Designing a minibinder against a DUF5606 protein

The target was a DUF5606 domain-containing protein from Flavobacteriia, possibly one domain of a longer chain.

Target sequence: MNLEGILAIGGKPGLYSLVAQSRGGVIVEHLTEKKRLSIGAQAQVSALQDIAIFTWDDEIPLKEVFESMMKKHGNDAAISPKSSAKELESYFAEVLPEYDTERVYPSDIKKVISWFNTLHGTGHLTMPEPETEEEKKEEKES

Starting sequence of the 90-residue helical binder: GLSAADERTLERLERFFDEVEELGVEESGVTPEQLMAAARAIRGLIERNRRQIRENRRLRRAFGRFYRLLRAMAPRMPASTFREILAAAR

The predicted pose of the binder on its target:
Amino acid sequence: MNLEGILAIGGKPGLYSLVAQSRGGVIVEHLTEKKRLSIGAQAQVSALQDIAIFTWDDEIPLKEVFESMMKKHGNDAAISPKSSAKELESYFAEVLPEYDTERVYPSDIKKVISWFNTLHGTGHLTMPEPETEEEKKEEKES
Amino acid sequence: GLSAADERTLERLERFFDEVEELGVEESGVTPEQLMAAARAIRGLIERNRRQIRENRRLRRAFGRFYRLLRAMAPRMPASTFREILAAAR
């Protein structure tokens, strides 16, 4: 799993890849639409590789959360990010049982799922070999 | 701080986790019923102590210990039982 160069931008839907840096900001490309745009230095840009999810007594890198989701879903997308808050919470509790319910809200869970589905649909999710057969067996047992 | 009742609850949880961690999951004989009881205690502590949870490291550590134990026990119980215990802690 490599999240290098994958960005979320405040106020803009979807995920972007970094194309170039400039003095005044960055040039990015929307992963799905393949449209490029210039993002100013004052924009709220978050690199997915730097994001972590709060747990009760620590935090877990988003990369590890995505790896758990890949293990659960195999080559399939996750649930719909438009699921109810209750469904989102129940789903995420299975993905990361120790997640901090006082700091991680359904809207945060929705973002994680939406990002996962986008990365899945654009071919950015890969697991290290040789876990494929064991991961399929584990998913069937849930 | 915690109420006297919540302090006693937390002390009982901590002794339970100490014993399981000392012996290991297999040797301790921990059961899904014990995990369900712990889950309900965790939920109660959260509900009664929301204002201090962010700053109370002892509570937060107990919650983390519970979930790590629950995760370690997952292969030893039906998936439906795991989900019930998880839901009870929420």

The site on the target lay mostly in loops, which presented the aromatic Trp56 and Pro97 among the acidic Asp57, Glu98, Asp100 and Glu102. A helix alongside contributed Ala93 and Glu94. All complexes described here were modelled, and the binding outcomes drawn from them are predictions rather than measurements.

Each candidate was made from the running best, initially the starting design, and compared with it. Mutated positions always belong to the binder.

1. Leucine in place of Ile85, with arginine in place of Leu86, was computed to be strongly unfavorable. In helix 4, Ile85 had made no steady contact, while Leu86 had rested on the target's Ala93, Glu94 and Pro97. The candidate could not be placed reliably. A long, charged side chain may suit that partly nonpolar patch poorly, though the mutations were not separated.

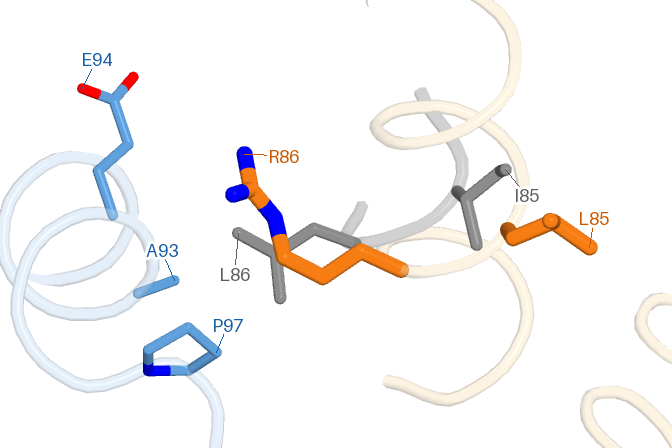
Arginine for Leu86 and leucine for Ile85 near target Ala93, Glu94 and Pro97, with old side chains gray, new ones orange and target residues blue. In every panel, a dashed line is a polar contact in that particular model; the text goes by what most predictions agree on, which may be fewer bonds.

2. With lysine in place of Arg71, the modelled interaction got stronger. This helix 3 position kept its salt bridge to target Glu98 and now also packed against Pro97 and Glu98, so the slimmer lysine probably fitted the loop more closely. Elsewhere, binder Arg54 lost its contact with the like-charged target Arg103, and binder Arg83 lost its salt bridge to Glu94. This candidate became the running best.

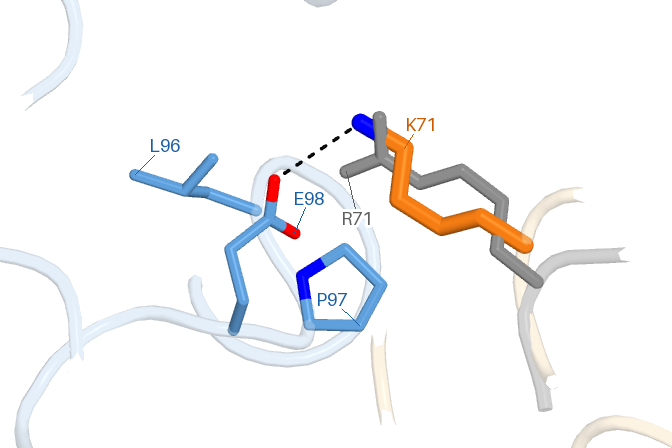
Lysine for Arg71 beside target Leu96, Pro97 and Glu98.

3. The calculation heavily disfavored valine in place of Arg54 together with phenylalanine in place of Leu86. Arg54, in helix 2, had hydrogen-bonded to the backbone of target Glu102, which a valine side chain cannot do. Phenylalanine may also have been too bulky for leucine's place against the target helix. No dependable complex emerged, and either mutation could have been responsible.

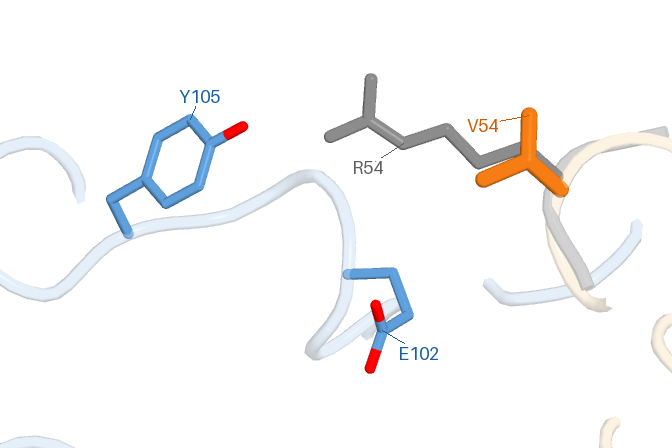
Valine for Arg54, laid onto the earlier pose, near target Glu102 and Tyr105.

4. Tyrosine in place of Arg90 made the modelled interaction much weaker. The binder's last residue had leaned on target Ala93, and with tyrosine the binding position became uncertain. A rigid ring may have been hard to accommodate, but so modest a contact did not explain the size of the effect.

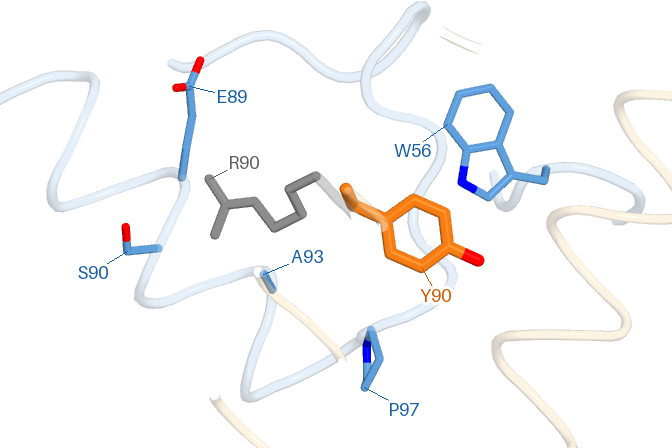
Tyrosine for Arg90, laid onto the earlier pose, with target Trp56, Glu89, Ser90, Ala93 and Pro97.

5. Glutamate in place of Arg60 and tyrosine in place of Arg68 were together computed to be very unfavorable. Arg60 had packed on target Trp56, hydrogen-bonded to its backbone and formed a salt bridge with Asp100. Arg68, also in helix 3, had paired with target Asp57. Removing both positive charges and adding a negative one opposite these acidic loops plausibly explained why no convincing complex formed.

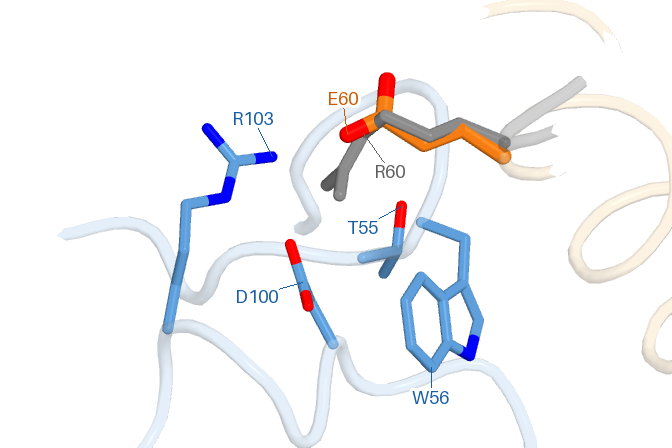
Glutamate for Arg60, laid onto the earlier pose, with target Thr55, Trp56, Asp100 and Arg103.

6. With alanine in place of Glu19 and phenylalanine in place of Tyr67, the modelled interface improved. Position 19, in helix 1, made no steady contact before or after. Phe67, in helix 3, kept tyrosine's packing on target Trp56, Pro97 and Glu98, and binder Ile46 regained contact with Trp56. Shedding a hydroxyl may have suited this largely nonpolar spot, although removing an acid could also have helped. Both mutations entered the running best.

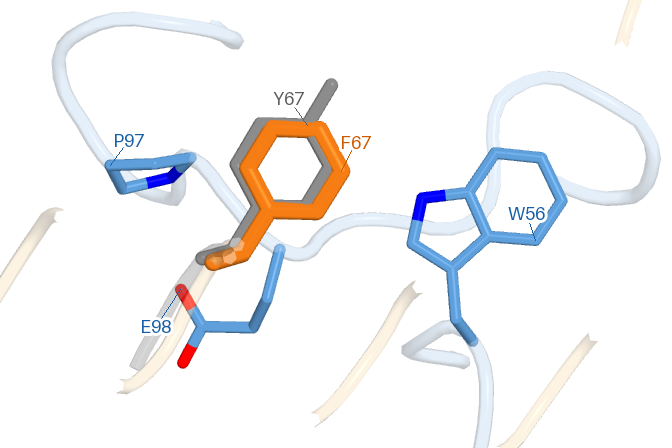
Phenylalanine for Tyr67 against target Trp56, Pro97 and Glu98.

7. Lysine in place of Phe67 was strongly disfavored by the calculation. The ring's packing on target Trp56, Pro97 and Glu98 gave way to an uncertain complex. Even with Glu98 nearby, a positive charge apparently could not replace a flat hydrophobic surface.

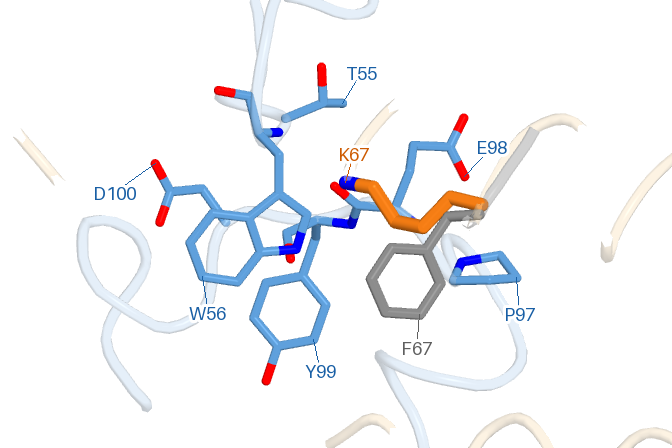
Lysine for Phe67, laid onto the earlier pose, with target Trp56, Pro97, Glu98 and their neighbours.

8. Glutamate in place of Gln34, with aspartate in place of Ala41, left the modelled interaction essentially unchanged. Neither helix 2 position steadily touched the target before or after, which probably explained why added acids were tolerated, although binder Arg60 lost its salt bridge to Asp100. The mutations were not kept.

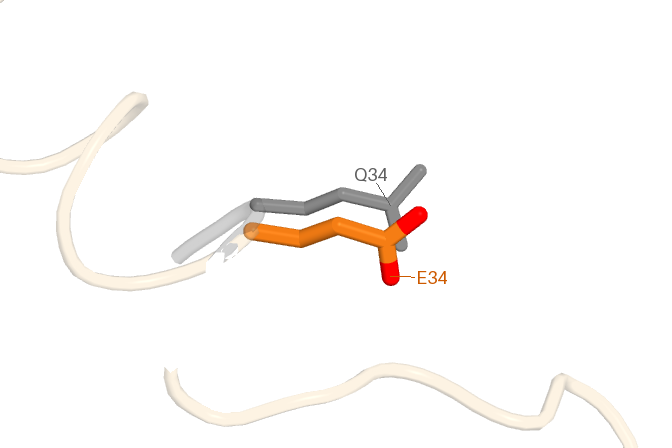
Glutamate for Gln34, with no target residue close enough to be drawn.

9. Alanine in place of Arg8 and arginine in place of Ile46 were jointly favored by the calculation. Position 8, in helix 1, stayed clear of the target. Arg46, in helix 2, packed on target Trp56 as isoleucine had, while binder Arg60 lost its salt bridge to Asp100. Arginine can lie along an aromatic ring and complement an acidic surface, but the contacts did not establish the source of the gain. Both mutations passed into the running best.

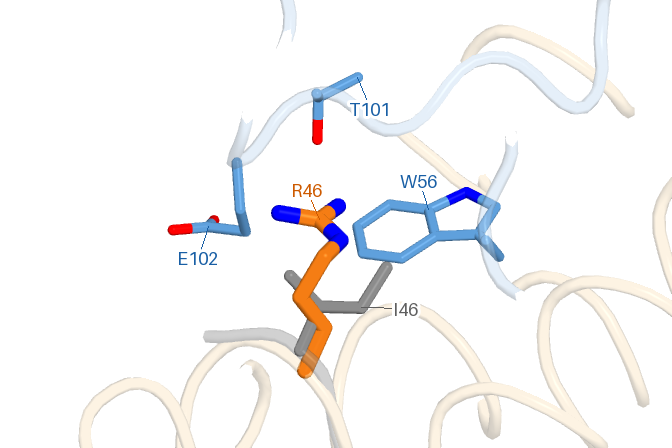
Arginine for Ile46 near target Trp56, Thr101 and Glu102.

10. The modelled interface deteriorated with leucine in place of Gly64. Glycine, in helix 3, had only grazed target Trp56 and Asp57, whereas leucine pressed on Asp57 and Glu98. Binder Arg68 switched its salt bridge from Asp57 to Glu98, and binder Arg57 and Arg60 paired with Asp57. Despite these new contacts, wedging a hydrophobic group between two acids seemed to cost more than it returned.

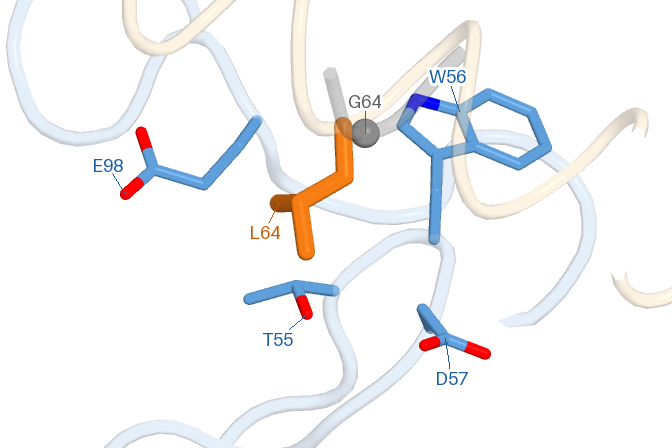
Leucine for Gly64 among target Thr55, Trp56, Asp57 and Glu98.

11. Aspartate in place of Arg50, asparagine in place of Arg54 and threonine in place of Arg90 were together computed to be favorable. Both helix 2 arginines had by now only brushed target Glu102. Asn54 did likewise, Asp50 sat near Glu102 despite their like charges, and Thr90 gave up arginine's packing on target Glu89 and Ala93. The benefit may have been indirect, since binder Arg46 gained a hydrogen bond to Thr101 and Arg60 recovered its salt bridge to Asp100. No single mutation could be credited, and all three joined the running best.

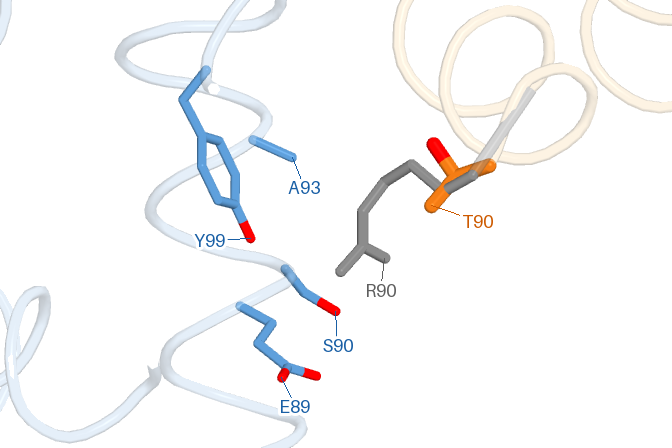
Threonine for Arg90 near target Glu89, Ser90, Ala93 and Tyr99.

12. Glutamate in place of Lys71 made the modelled interaction far weaker. Lysine had lain against target Pro97 and formed a salt bridge with Glu98. Reversing the charge presumably turned attraction into repulsion, and no reliable binding position remained.

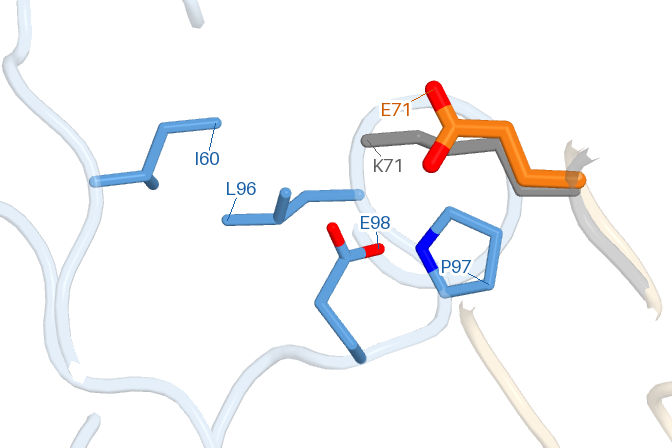
Glutamate for Lys71, laid onto the earlier pose, with target Ile60, Leu96, Pro97 and Glu98.

13. With lysine in place of Arg83 and asparagine in place of Leu86, the modelled interface deteriorated sharply. Lys83 kept the salt bridge to target Glu94 that arginine had by then recovered, but lost the packing against it. Asn86 scarcely reached Ala93, where leucine had covered Ala93 and Glu94. The pair suggested that helix 4 needed close packing as well as charge pairing.

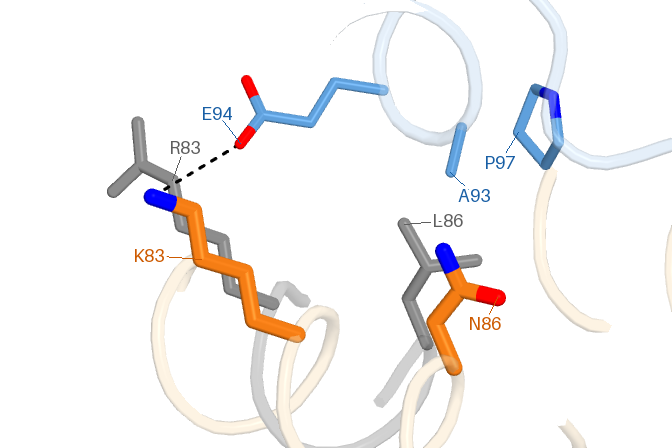
Asparagine for Leu86 and lysine for Arg83 near target Ala93, Glu94 and Pro97.

14. Methionine in place of Arg60 was computed to be highly unfavorable. Methionine could in principle pack on target Trp56, but could not reproduce arginine's hydrogen bond to its backbone or the salt bridge to Asp100. The candidate found no settled position, which implied that arginine's polar head mattered.

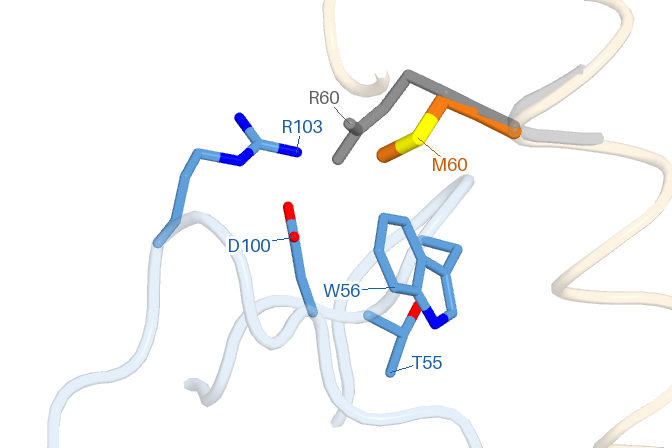
Methionine for Arg60, laid onto the earlier pose, with target Thr55, Trp56, Asp100 and Arg103.

15. The calculation strongly disfavored methionine in place of Phe63 combined with valine in place of Phe67. Both helix 3 rings had packed on target Trp56, with Phe67 also reaching Pro97 and Glu98. No trustworthy complex formed, perhaps because a flexible chain and a short branched one could not reproduce their broad surfaces.

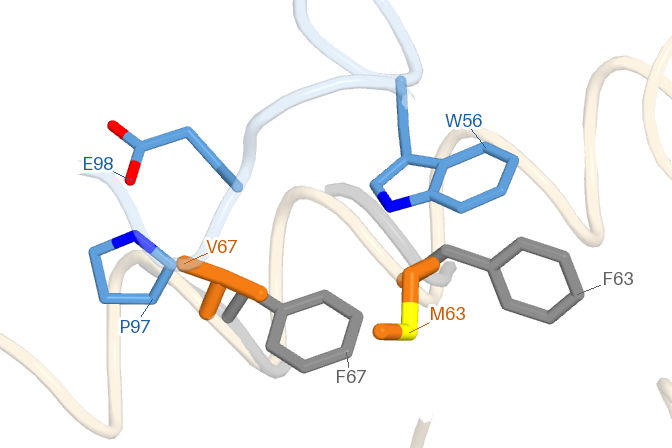
Valine for Phe67 and methionine for Phe63, laid onto the earlier pose, with target Trp56, Pro97 and Glu98.

16. With leucine in place of Phe67, the modelled interaction got much weaker. The packing on target Trp56, Pro97 and Glu98 was again replaced by an uncertain complex. Since leucine is also hydrophobic, this single mutation pointed to the ring's size and flatness as the needed features.

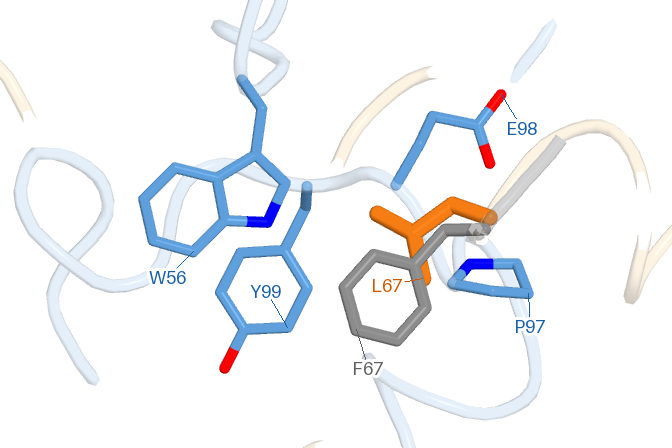
Leucine for Phe67, laid onto the earlier pose, with target Trp56, Pro97, Glu98 and Tyr99.

17. Glutamate in place of Arg60, with leucine in place of Arg61, was heavily disfavored by the calculation. The pair removed the arginine that held target Trp56 and Asp100, along with its helix 3 neighbour's salt bridge to Asp57. The binder could not be positioned reliably. Losing Arg60 might have sufficed, given candidate 14, so the importance of Arg61 stayed unresolved.

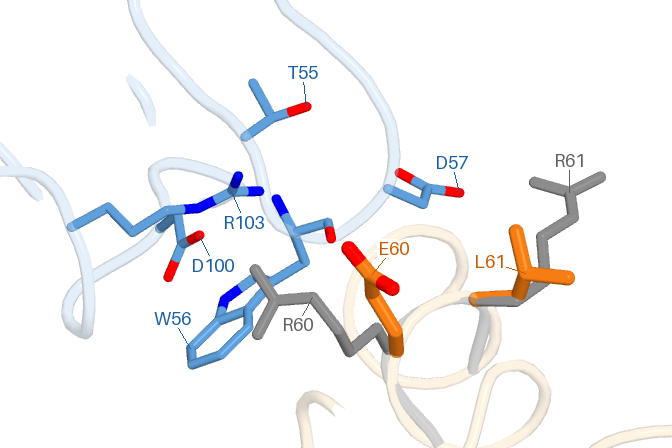
Glutamate for Arg60 and leucine for Arg61, laid onto the earlier pose, with target Trp56, Asp57, Asp100 and Arg103.

18. Leucine in place of Arg46 and tyrosine in place of Phe67 were together computed to be very unfavorable. Arg46 had packed on target Trp56 and hydrogen-bonded to Thr101, a bond leucine could not supply, while tyrosine returned a hydroxyl to the ring beside Pro97. No dependable complex resulted. Earlier designs had accommodated Tyr67 and the nonpolar Ile46, so the contacts did not fully explain the loss.

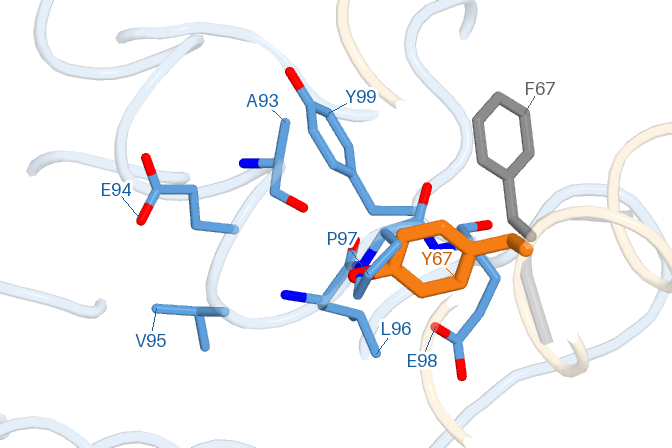
Tyrosine for Phe67, laid onto the earlier pose, beside the target stretch from Ala93 to Tyr99.

The overall best was candidate 11, whose confidently modelled interface was computed to be far more favorable than the starting one. It carried Ala8, Ala19, Arg46, Asp50, Asn54, Phe67, Lys71 and Thr90.

Final sequence: GLSAADEATLERLERFFDAVEELGVEESGVTPEQLMAAARAIRGLRERNDRQINENRRLRRAFGRFFRLLKAMAPRMPASTFREILAAAT

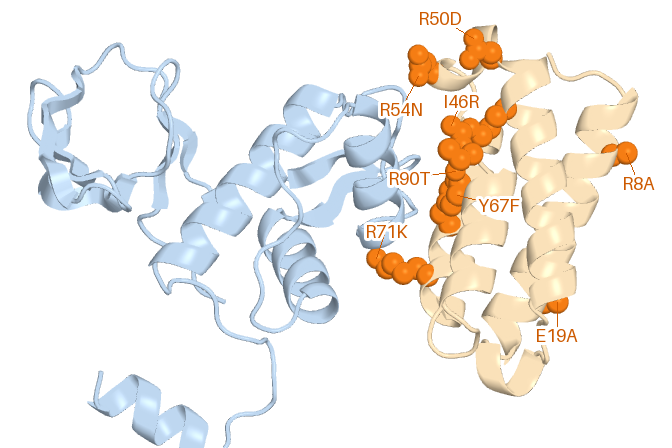
The whole final complex, with the target pale blue, the binder pale orange and side chains that differ from the start as orange spheres.

The predictions favored a binder that surrounded target Trp56 and Pro97 with close packing and met the neighbouring acids with positive charges. The clearest preferences lay in binder helix 3: arginine at 60 for the Trp56 backbone and Asp100, an aromatic ring at 67, and lysine at 71 for Pro97 and Glu98. The best design also used Arg46, Ile53 and Phe63 around Trp56, Arg61 and Arg68 against Asp57, and Phe82, Arg83 and Leu86 on the target helix, though none was tested alone. The calculations argued against removing the charge at 60, reversing it at 71, a non-aromatic residue at 67, leucine's bulk at 64 and tyrosine at 90. Every candidate that replaced Leu86 was also disfavored, always in company with another mutation.